# Reshaping a nanobody against the UPF0235 protein H7K38_20030

The target is H7K38_20030, a bacterial protein of the UPF0235 family.

Target sequence: MADIVVVTVKPGSRKGPLVETGPDGELTIYVREPAVDGKANAAVTRLLADHLGLPKSRVALVSGATSRQKRFRVT

The binder is a nanobody with three variable loops, CDR1 to CDR3.

Starting sequence: EVQLVESGGGVVQPGGSLRLSCAASGSIFRIYAMYWYRQAAGIERELIARIASGGNTQYVDSVKGRFTISRDNSENTMYLQMNSLRAEDTGLYYCAKQSSLGTSSDDVDIWGQGTLVTVSS

Predicted starting complex, target first:
């Protein structure tokens, strides 16, 4: 039952905190936290979990720690 | 696990209408694209309609203007409204779910069991 969710991340954004779904289903997450990877990544994980209605413990970054495109495992 | 269950198939006269439903189990329905495929006798299963999590829809030409795909995220359900049915619409109709969530990919990983639509002339 583990799904992989792909997101594009916009760190340091006044638009954040925001989860945006494009018309073709592409997921973009805006966070105010800067692109210091630990801060932006933690914020993105929290926003994705909230968007999915899941506790943070079920959402884990699995690749793209230093990339705009990040992959999360959802359990 | 995600499971898809179709319903609403049946026998209908040409020119008639049917509404198919695809109920999905799972808490993340809102983030995957959903699809209707159909399979007529002697033919490979064909994509006929697509609805993205963001709302964009696409149809094959043979159903455009007659069929409407929709989704209700609060009910975890996708629909296919089929109007002006023709004999060639007869077949087994499957719903399917996107495998690469949060993307525009049309790769599919889970299928329903199918629901039979018969348009009898």

The site spans the target's N-terminal stretch (Met1 to Val6), a loop with its flanking strands (Thr21 to Leu27), and a partly helical patch around Leu52. Numbering is sequential along each chain and follows no antibody scheme. All structures and outcomes here are computed, reflecting a model's assessment of the interface rather than any measurement.

## Trial 1: Lysine in place of Gly102

Problem: Gly102 in CDR3 shares a backbone hydrogen bond with target Leu27. Does lysine here give the target a stronger partner?

Solution: No, a weaker one is predicted, with no reliable placement on the target. The backbone may need glycine's flexibility or small size. The starting sequence remains the working design.

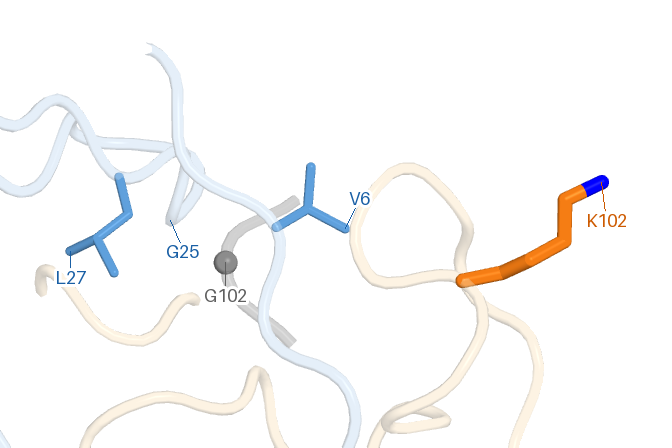
Lysine (orange) in place of Gly102 (gray), overlaid on the earlier pose, with target Val6, Gly25 and Leu27 (blue). Throughout, dashed lines are the polar contacts of just the one model drawn; the discussion ignores those that don't recur across predictions.

## Trial 2: Glycine in place of Ser27

Problem: Ser27 in CDR1 grazes target Leu52 and Leu54. Glycine here would impair recognition. True?

Solution: Not true; predicted recognition stays steady. Glycine makes no lasting contact, while binder Ile28 gains packing against target Leu54 and binder Arg30 hydrogen-bonds to target Leu52's backbone. With no net benefit, serine stays.

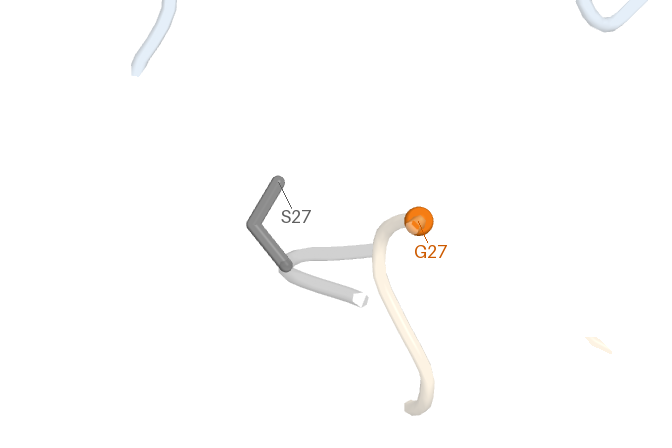
Glycine in place of Ser27, with the old binder overlaid on the new pose.

## Trial 3: Lysine in place of Ser99

Problem: Ser99 in CDR3 has no consistent target contact. Would lysine make binding worse or better?

Solution: Far better, the model predicts, and Lys99 joins the working design. It only brushes target Ile4, so direct contacts do not explain the gain.

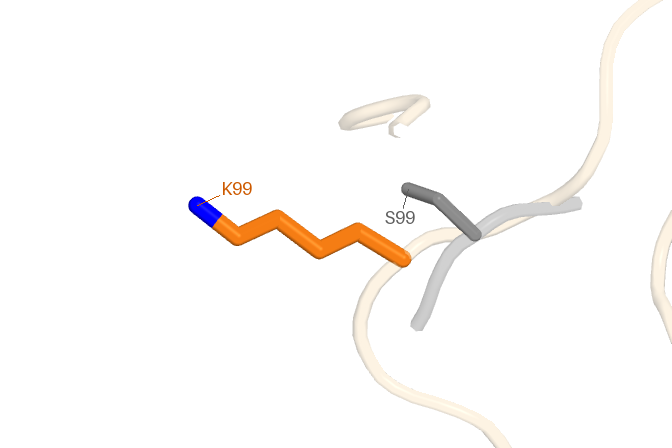
Lysine in place of Ser99.

## Trial 4: Aspartate in place of Leu101

Problem: Leu101 in CDR3 rests against target Asp3, Ile4 and Val5, and pairs its backbone with target Ile4 and Val6. Does aspartate make a stronger partner?

Solution: No, a far weaker one is predicted, with no convincing pose. Aspartate probably sacrifices hydrophobic packing while bringing a repelling charge toward target Asp3.

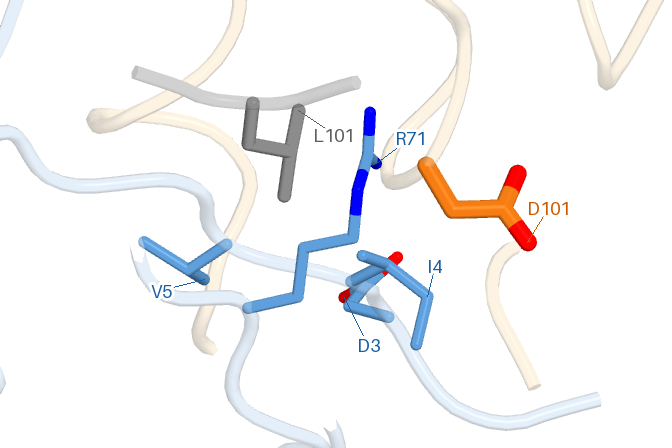
Aspartate in place of Leu101, overlaid on the earlier pose, with target Asp3, Ile4, Val5 and Arg71.

## Trial 5: Isoleucine in place of Lys97

Problem: Lys97 in CDR3 forms a salt bridge with target Asp3. Isoleucine would impair recognition. True?

Solution: True, predicted recognition suffers badly, and the model cannot place the binder with confidence. Isoleucine has no charge to offer target Asp3, which suggests the bridge is an anchor.

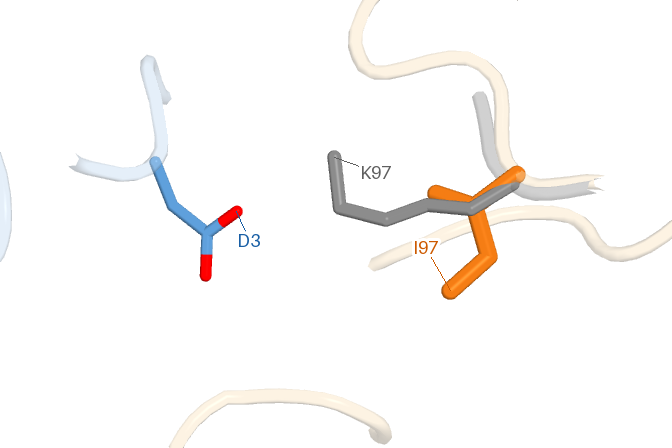
Isoleucine in place of Lys97, overlaid on the earlier pose, with target Asp3.

## Trial 6: Leucine in place of Arg30

Problem: Arg30 in CDR1 hydrogen-bonds to the backbone of target His51. Would leucine make binding worse or better?

Solution: Far worse in the prediction, which leaves the pose uncertain. Backbone carbonyls near a helix end welcome hydrogen-bond donors, and leucine's side chain probably fails because it has none.

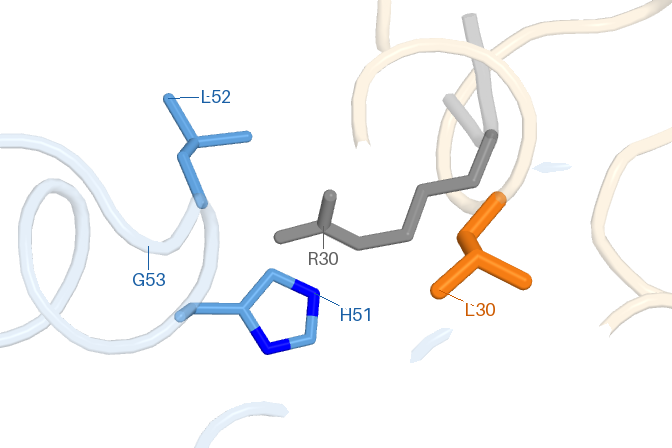
Leucine in place of Arg30, with target His51, Leu52 and Gly53.

## Trial 7: Isoleucine in place of Asp109

Problem: Asp109 in CDR3 just reaches target Met1. Does isoleucine give the target a stronger partner?

Solution: No, a much weaker one is predicted, without a dependable pose. So faint a contact does not account for the loss.

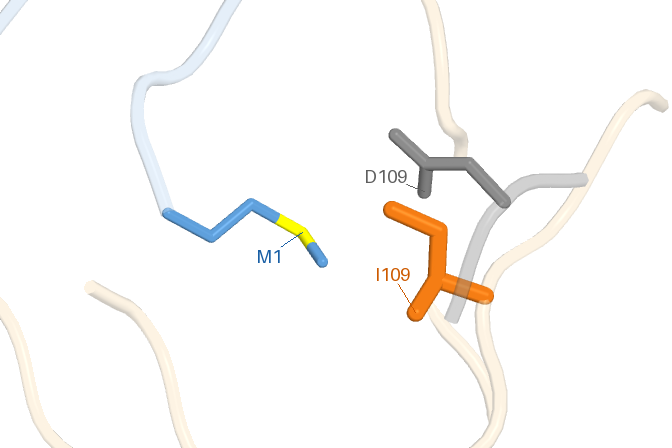
Isoleucine in place of Asp109, with target Met1.

## Trial 8: Threonine in place of Ser27

Problem: Binder Ser27 now lightly touches target Leu54 and Arg58. Threonine would impair recognition. True?

Solution: True, modelled recognition falls sharply, and no clear pose emerges. Since glycine is tolerated, the trouble may be threonine's extra methyl group, which adds bulk close to the backbone.

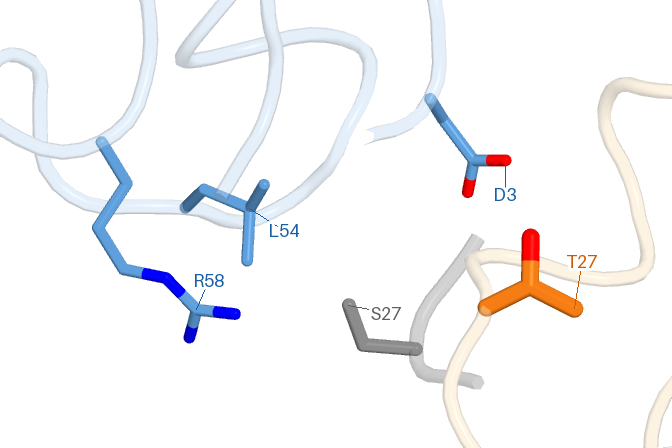
Threonine in place of Ser27, overlaid on the earlier pose, with target Asp3, Leu54 and Arg58.

## Trial 9: Isoleucine in place of Arg30

Problem: Binder Arg30 still hydrogen-bonds to target His51's backbone. Hypothetically, would isoleucine make binding worse or better?

Solution: Far worse, by prediction, with no trustworthy placement. Isoleucine branches differently from leucine yet fares similarly, pointing to the loss of arginine's long, polar reach.

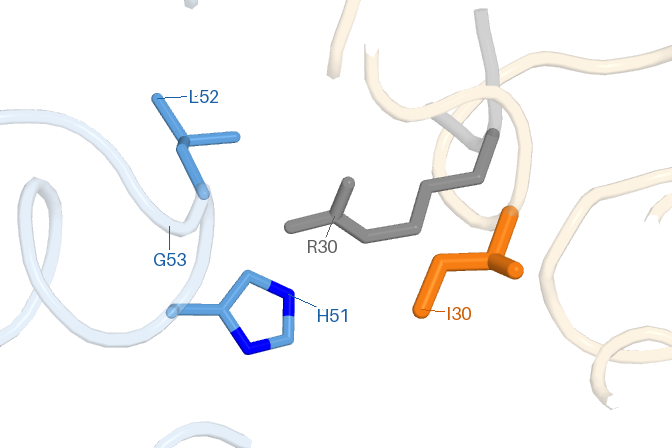
Isoleucine in place of Arg30, with target His51, Leu52 and Gly53.

## Trial 10: Arginine in place of Gln58

Problem: Gln58 in CDR2 makes no lasting contact with the target. Does arginine make a stronger partner?

Solution: Yes, a stronger one is predicted. The new arginine and binder Arg50 both form salt bridges with target Asp24, while binder Glu1 loses a hydrogen bond to target Met1's backbone. Matching the acidic loop with positive charge likely outweighs that loss. The substitution is carried forward.

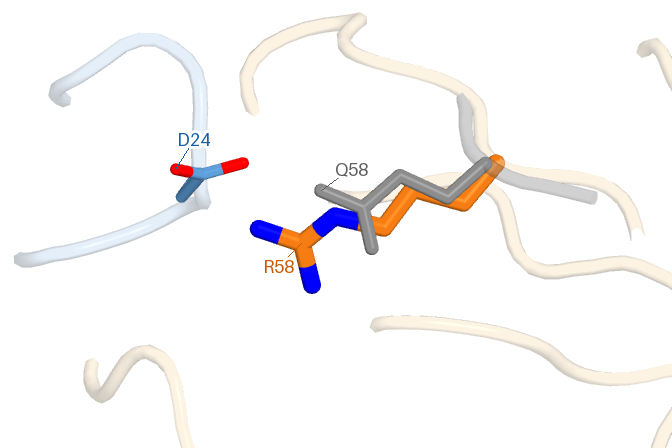
Arginine in place of Gln58, with target Asp24.

## Trial 11: Leucine in place of Arg30

Problem: In the updated working design, Arg30 leans against target His51 as well as bonding to its backbone. Leucine would impair recognition here. True?

Solution: True, predicted recognition is again severely impaired and the pose unresolved. The added salt bridges apparently cannot make up for losing Arg30.

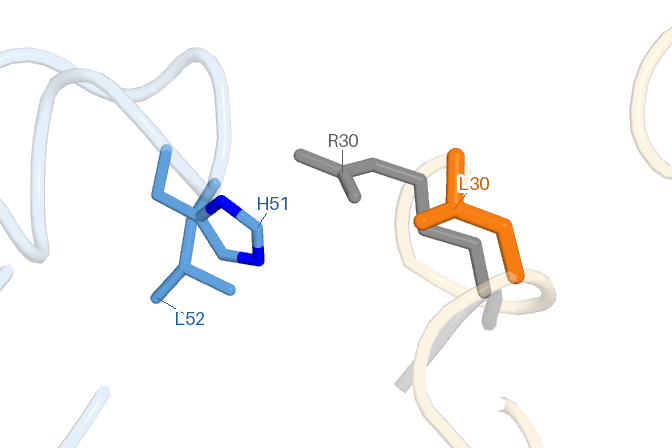
Leucine in place of Arg30, with target His51 and Leu52.

## Trial 12: Alanine in place of Leu101

Problem: Binder Leu101 still lies along target Asp3 to Val6, using both side chain and backbone. Would alanine make binding worse or better?

Solution: Worse, the model predicts. Alanine keeps both backbone hydrogen bonds but packs only against target Val5. Binder Ser27 gains a hydrogen bond to target Asp3, yet binder Ile28 loses target Asp3 and Val74, and binder Ile31 loses target Val5. Leucine's bulk seems to help seat CDR1 too.

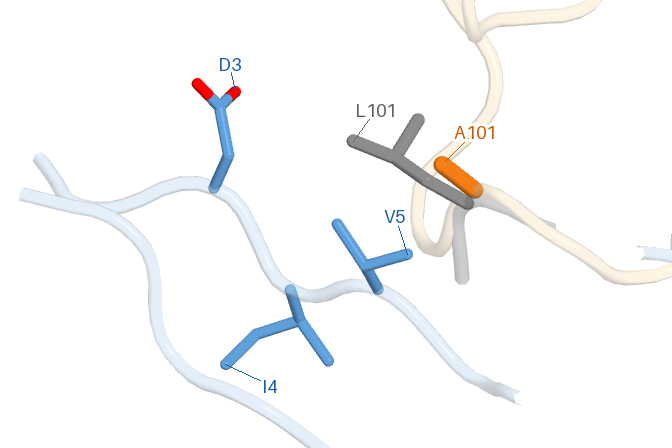
Alanine in place of Leu101, with target Asp3, Ile4 and Val5.

## Trial 13: Proline in place of Ser104

Problem: Ser104 in CDR3 sits against target Glu26. Does proline give the target a stronger partner?

Solution: No, a far weaker one is expected, and the model finds no credible pose. Proline restricts the backbone and removes its amide hydrogen, which may distort the loop.

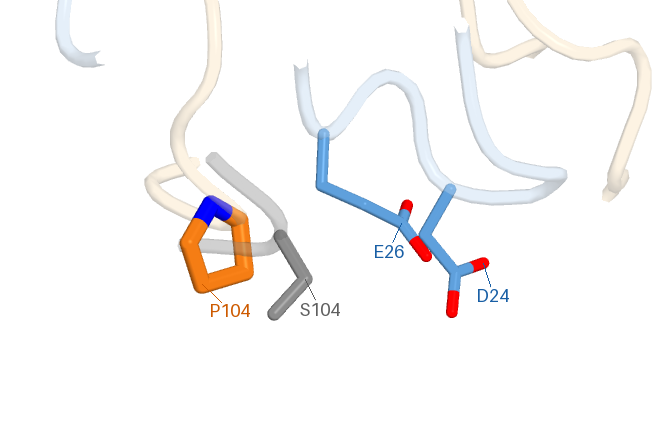
Proline in place of Ser104, with target Asp24 and Glu26.

## Trial 14: Glutamate in place of Leu101

Problem: Binder Leu101 covers target Asp3, Ile4 and Val5 while hydrogen-bonding to that strand. Glutamate would impair recognition. True?

Solution: True, computed recognition drops steeply, with no reliable placement. Being longer than aspartate does not help, suggesting that negative charge suits this spot poorly.

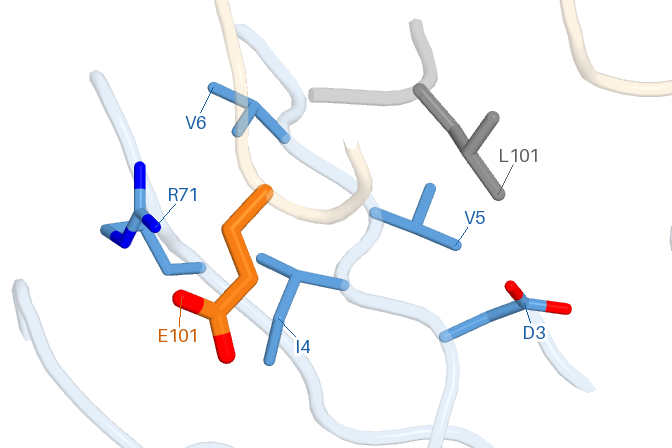
Glutamate in place of Leu101, overlaid on the earlier pose, with target Asp3 to Val6 and Arg71.

## Trial 15: Threonine in place of Gly54

Problem: Gly54 in CDR2 skims target Thr21, Gly22, Pro23 and Gly25. Would threonine make binding worse or better?

Solution: Better in the prediction, so Thr54 enters the working design. It nestles against target Pro23 and hydrogen-bonds to its backbone, while binder Asn56 gives up its packing and backbone-to-backbone bond there. Elsewhere, binder Ser27 gains a hydrogen bond to target Arg58, and binder Arg30 now packs against target Leu52 and bonds to its backbone. Threonine's methyl and hydroxyl plausibly suit proline's ring and carbonyl, though the CDR1 contacts may contribute.

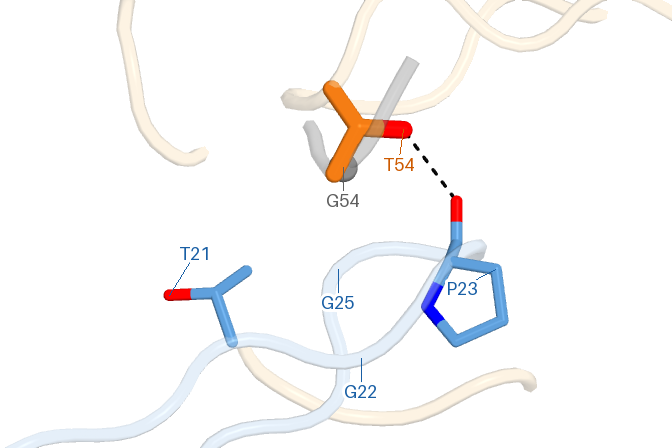
Threonine in place of Gly54, with target Thr21, Gly22, Pro23 and Gly25.

## Trial 16: Arginine in place of Ser104

Problem: Binder Ser104 still rests on target Glu26. Does arginine make a stronger partner?

Solution: No, a roughly equivalent one is predicted, and serine stays. Arginine touches target Asp24 and Glu26 but forms no salt bridge, perhaps explaining why its charge brings no advantage.

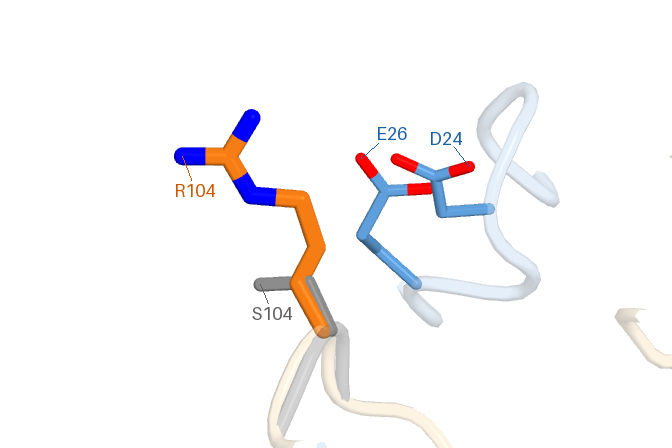
Arginine in place of Ser104, with target Asp24 and Glu26.

## Trial 17: Valine in place of Lys99

Problem: Binder Lys99 makes only glancing contact with target Ile4. Valine would impair recognition. True?

Solution: True, predicted recognition declines. Valine grazes the same residue and binder Glu1 gains packing against target Met1, so the contacts offer no explanation. Lysine might instead help through loop shape or longer-range attraction to this acidic site.

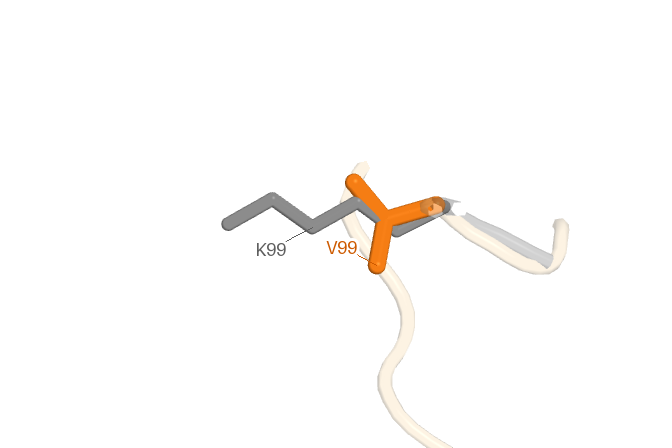
Valine in place of Lys99.

## Trial 18: Tyrosine in place of Asp109

Problem: Binder Asp109 now has no persistent target contact. Would tyrosine make binding worse or better?

Solution: Far worse, according to the model. Tyrosine brushes target Met1, binder Ser104 gains contact with target Asp24, and binder Ser27 loses its hydrogen bond to target Arg58. These shifts hardly explain the drop. Since isoleucine also fares badly, aspartate may support CDR3's own shape.

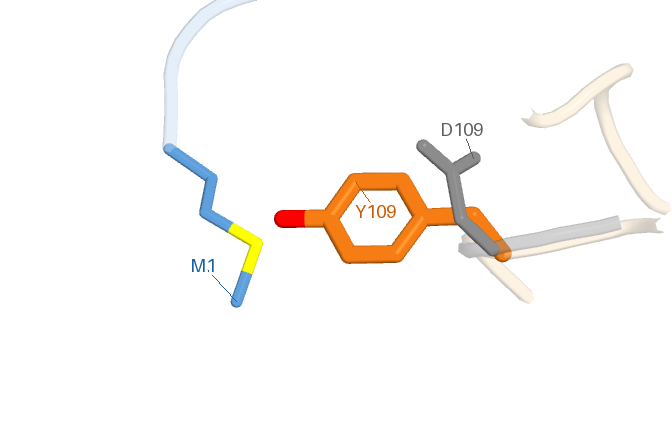
Tyrosine in place of Asp109, with target Met1.

## The final design

The best design carries lysine in place of Ser99, arginine in place of Gln58 and threonine in place of Gly54. Its interface is modelled with confidence, and it is predicted to bind far better than the start.

Final sequence: EVQLVESGGGVVQPGGSLRLSCAASGSIFRIYAMYWYRQAAGIERELIARIASTGNTRYVDSVKGRFTISRDNSENTMYLQMNSLRAEDTGLYYCAKQKSLGTSSDDVDIWGQGTLVTVSS

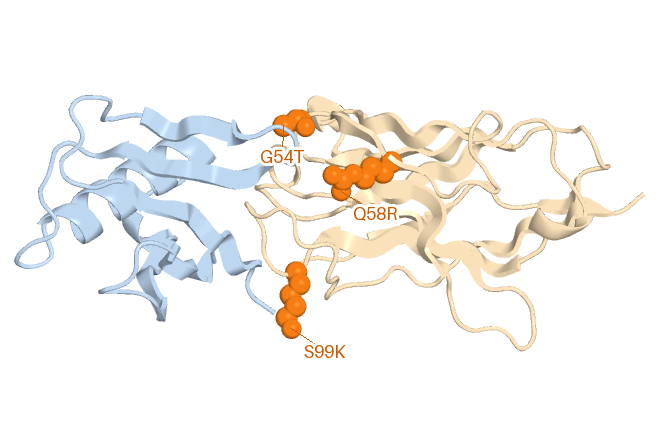
The final complex, with the target pale blue, the binder pale orange and side chains that differ from the start as orange spheres.

## What this target wants from a binder

Along the target's first strand, the predictions favor backbone pairing supported by a sizeable hydrophobic side chain, as binder Leu101 provides, and a positive partner for target Asp3, as binder Lys97 provides. At the target's loop, they favor binder Arg50 and Arg58 around target Asp24, with binder Thr54 against target Pro23. At the helical patch, they favor a long hydrogen-bond donor at binder position 30, while binder Ile28 and Ile31 cover target Leu52.

The predictions also favor keeping binder Lys99 and Asp109, despite their scant contact with the target. They argue against giving the binder acidic or very small residues at 101, aliphatic residues at 30 or 97, lysine at 102, proline at 104 or threonine at 27.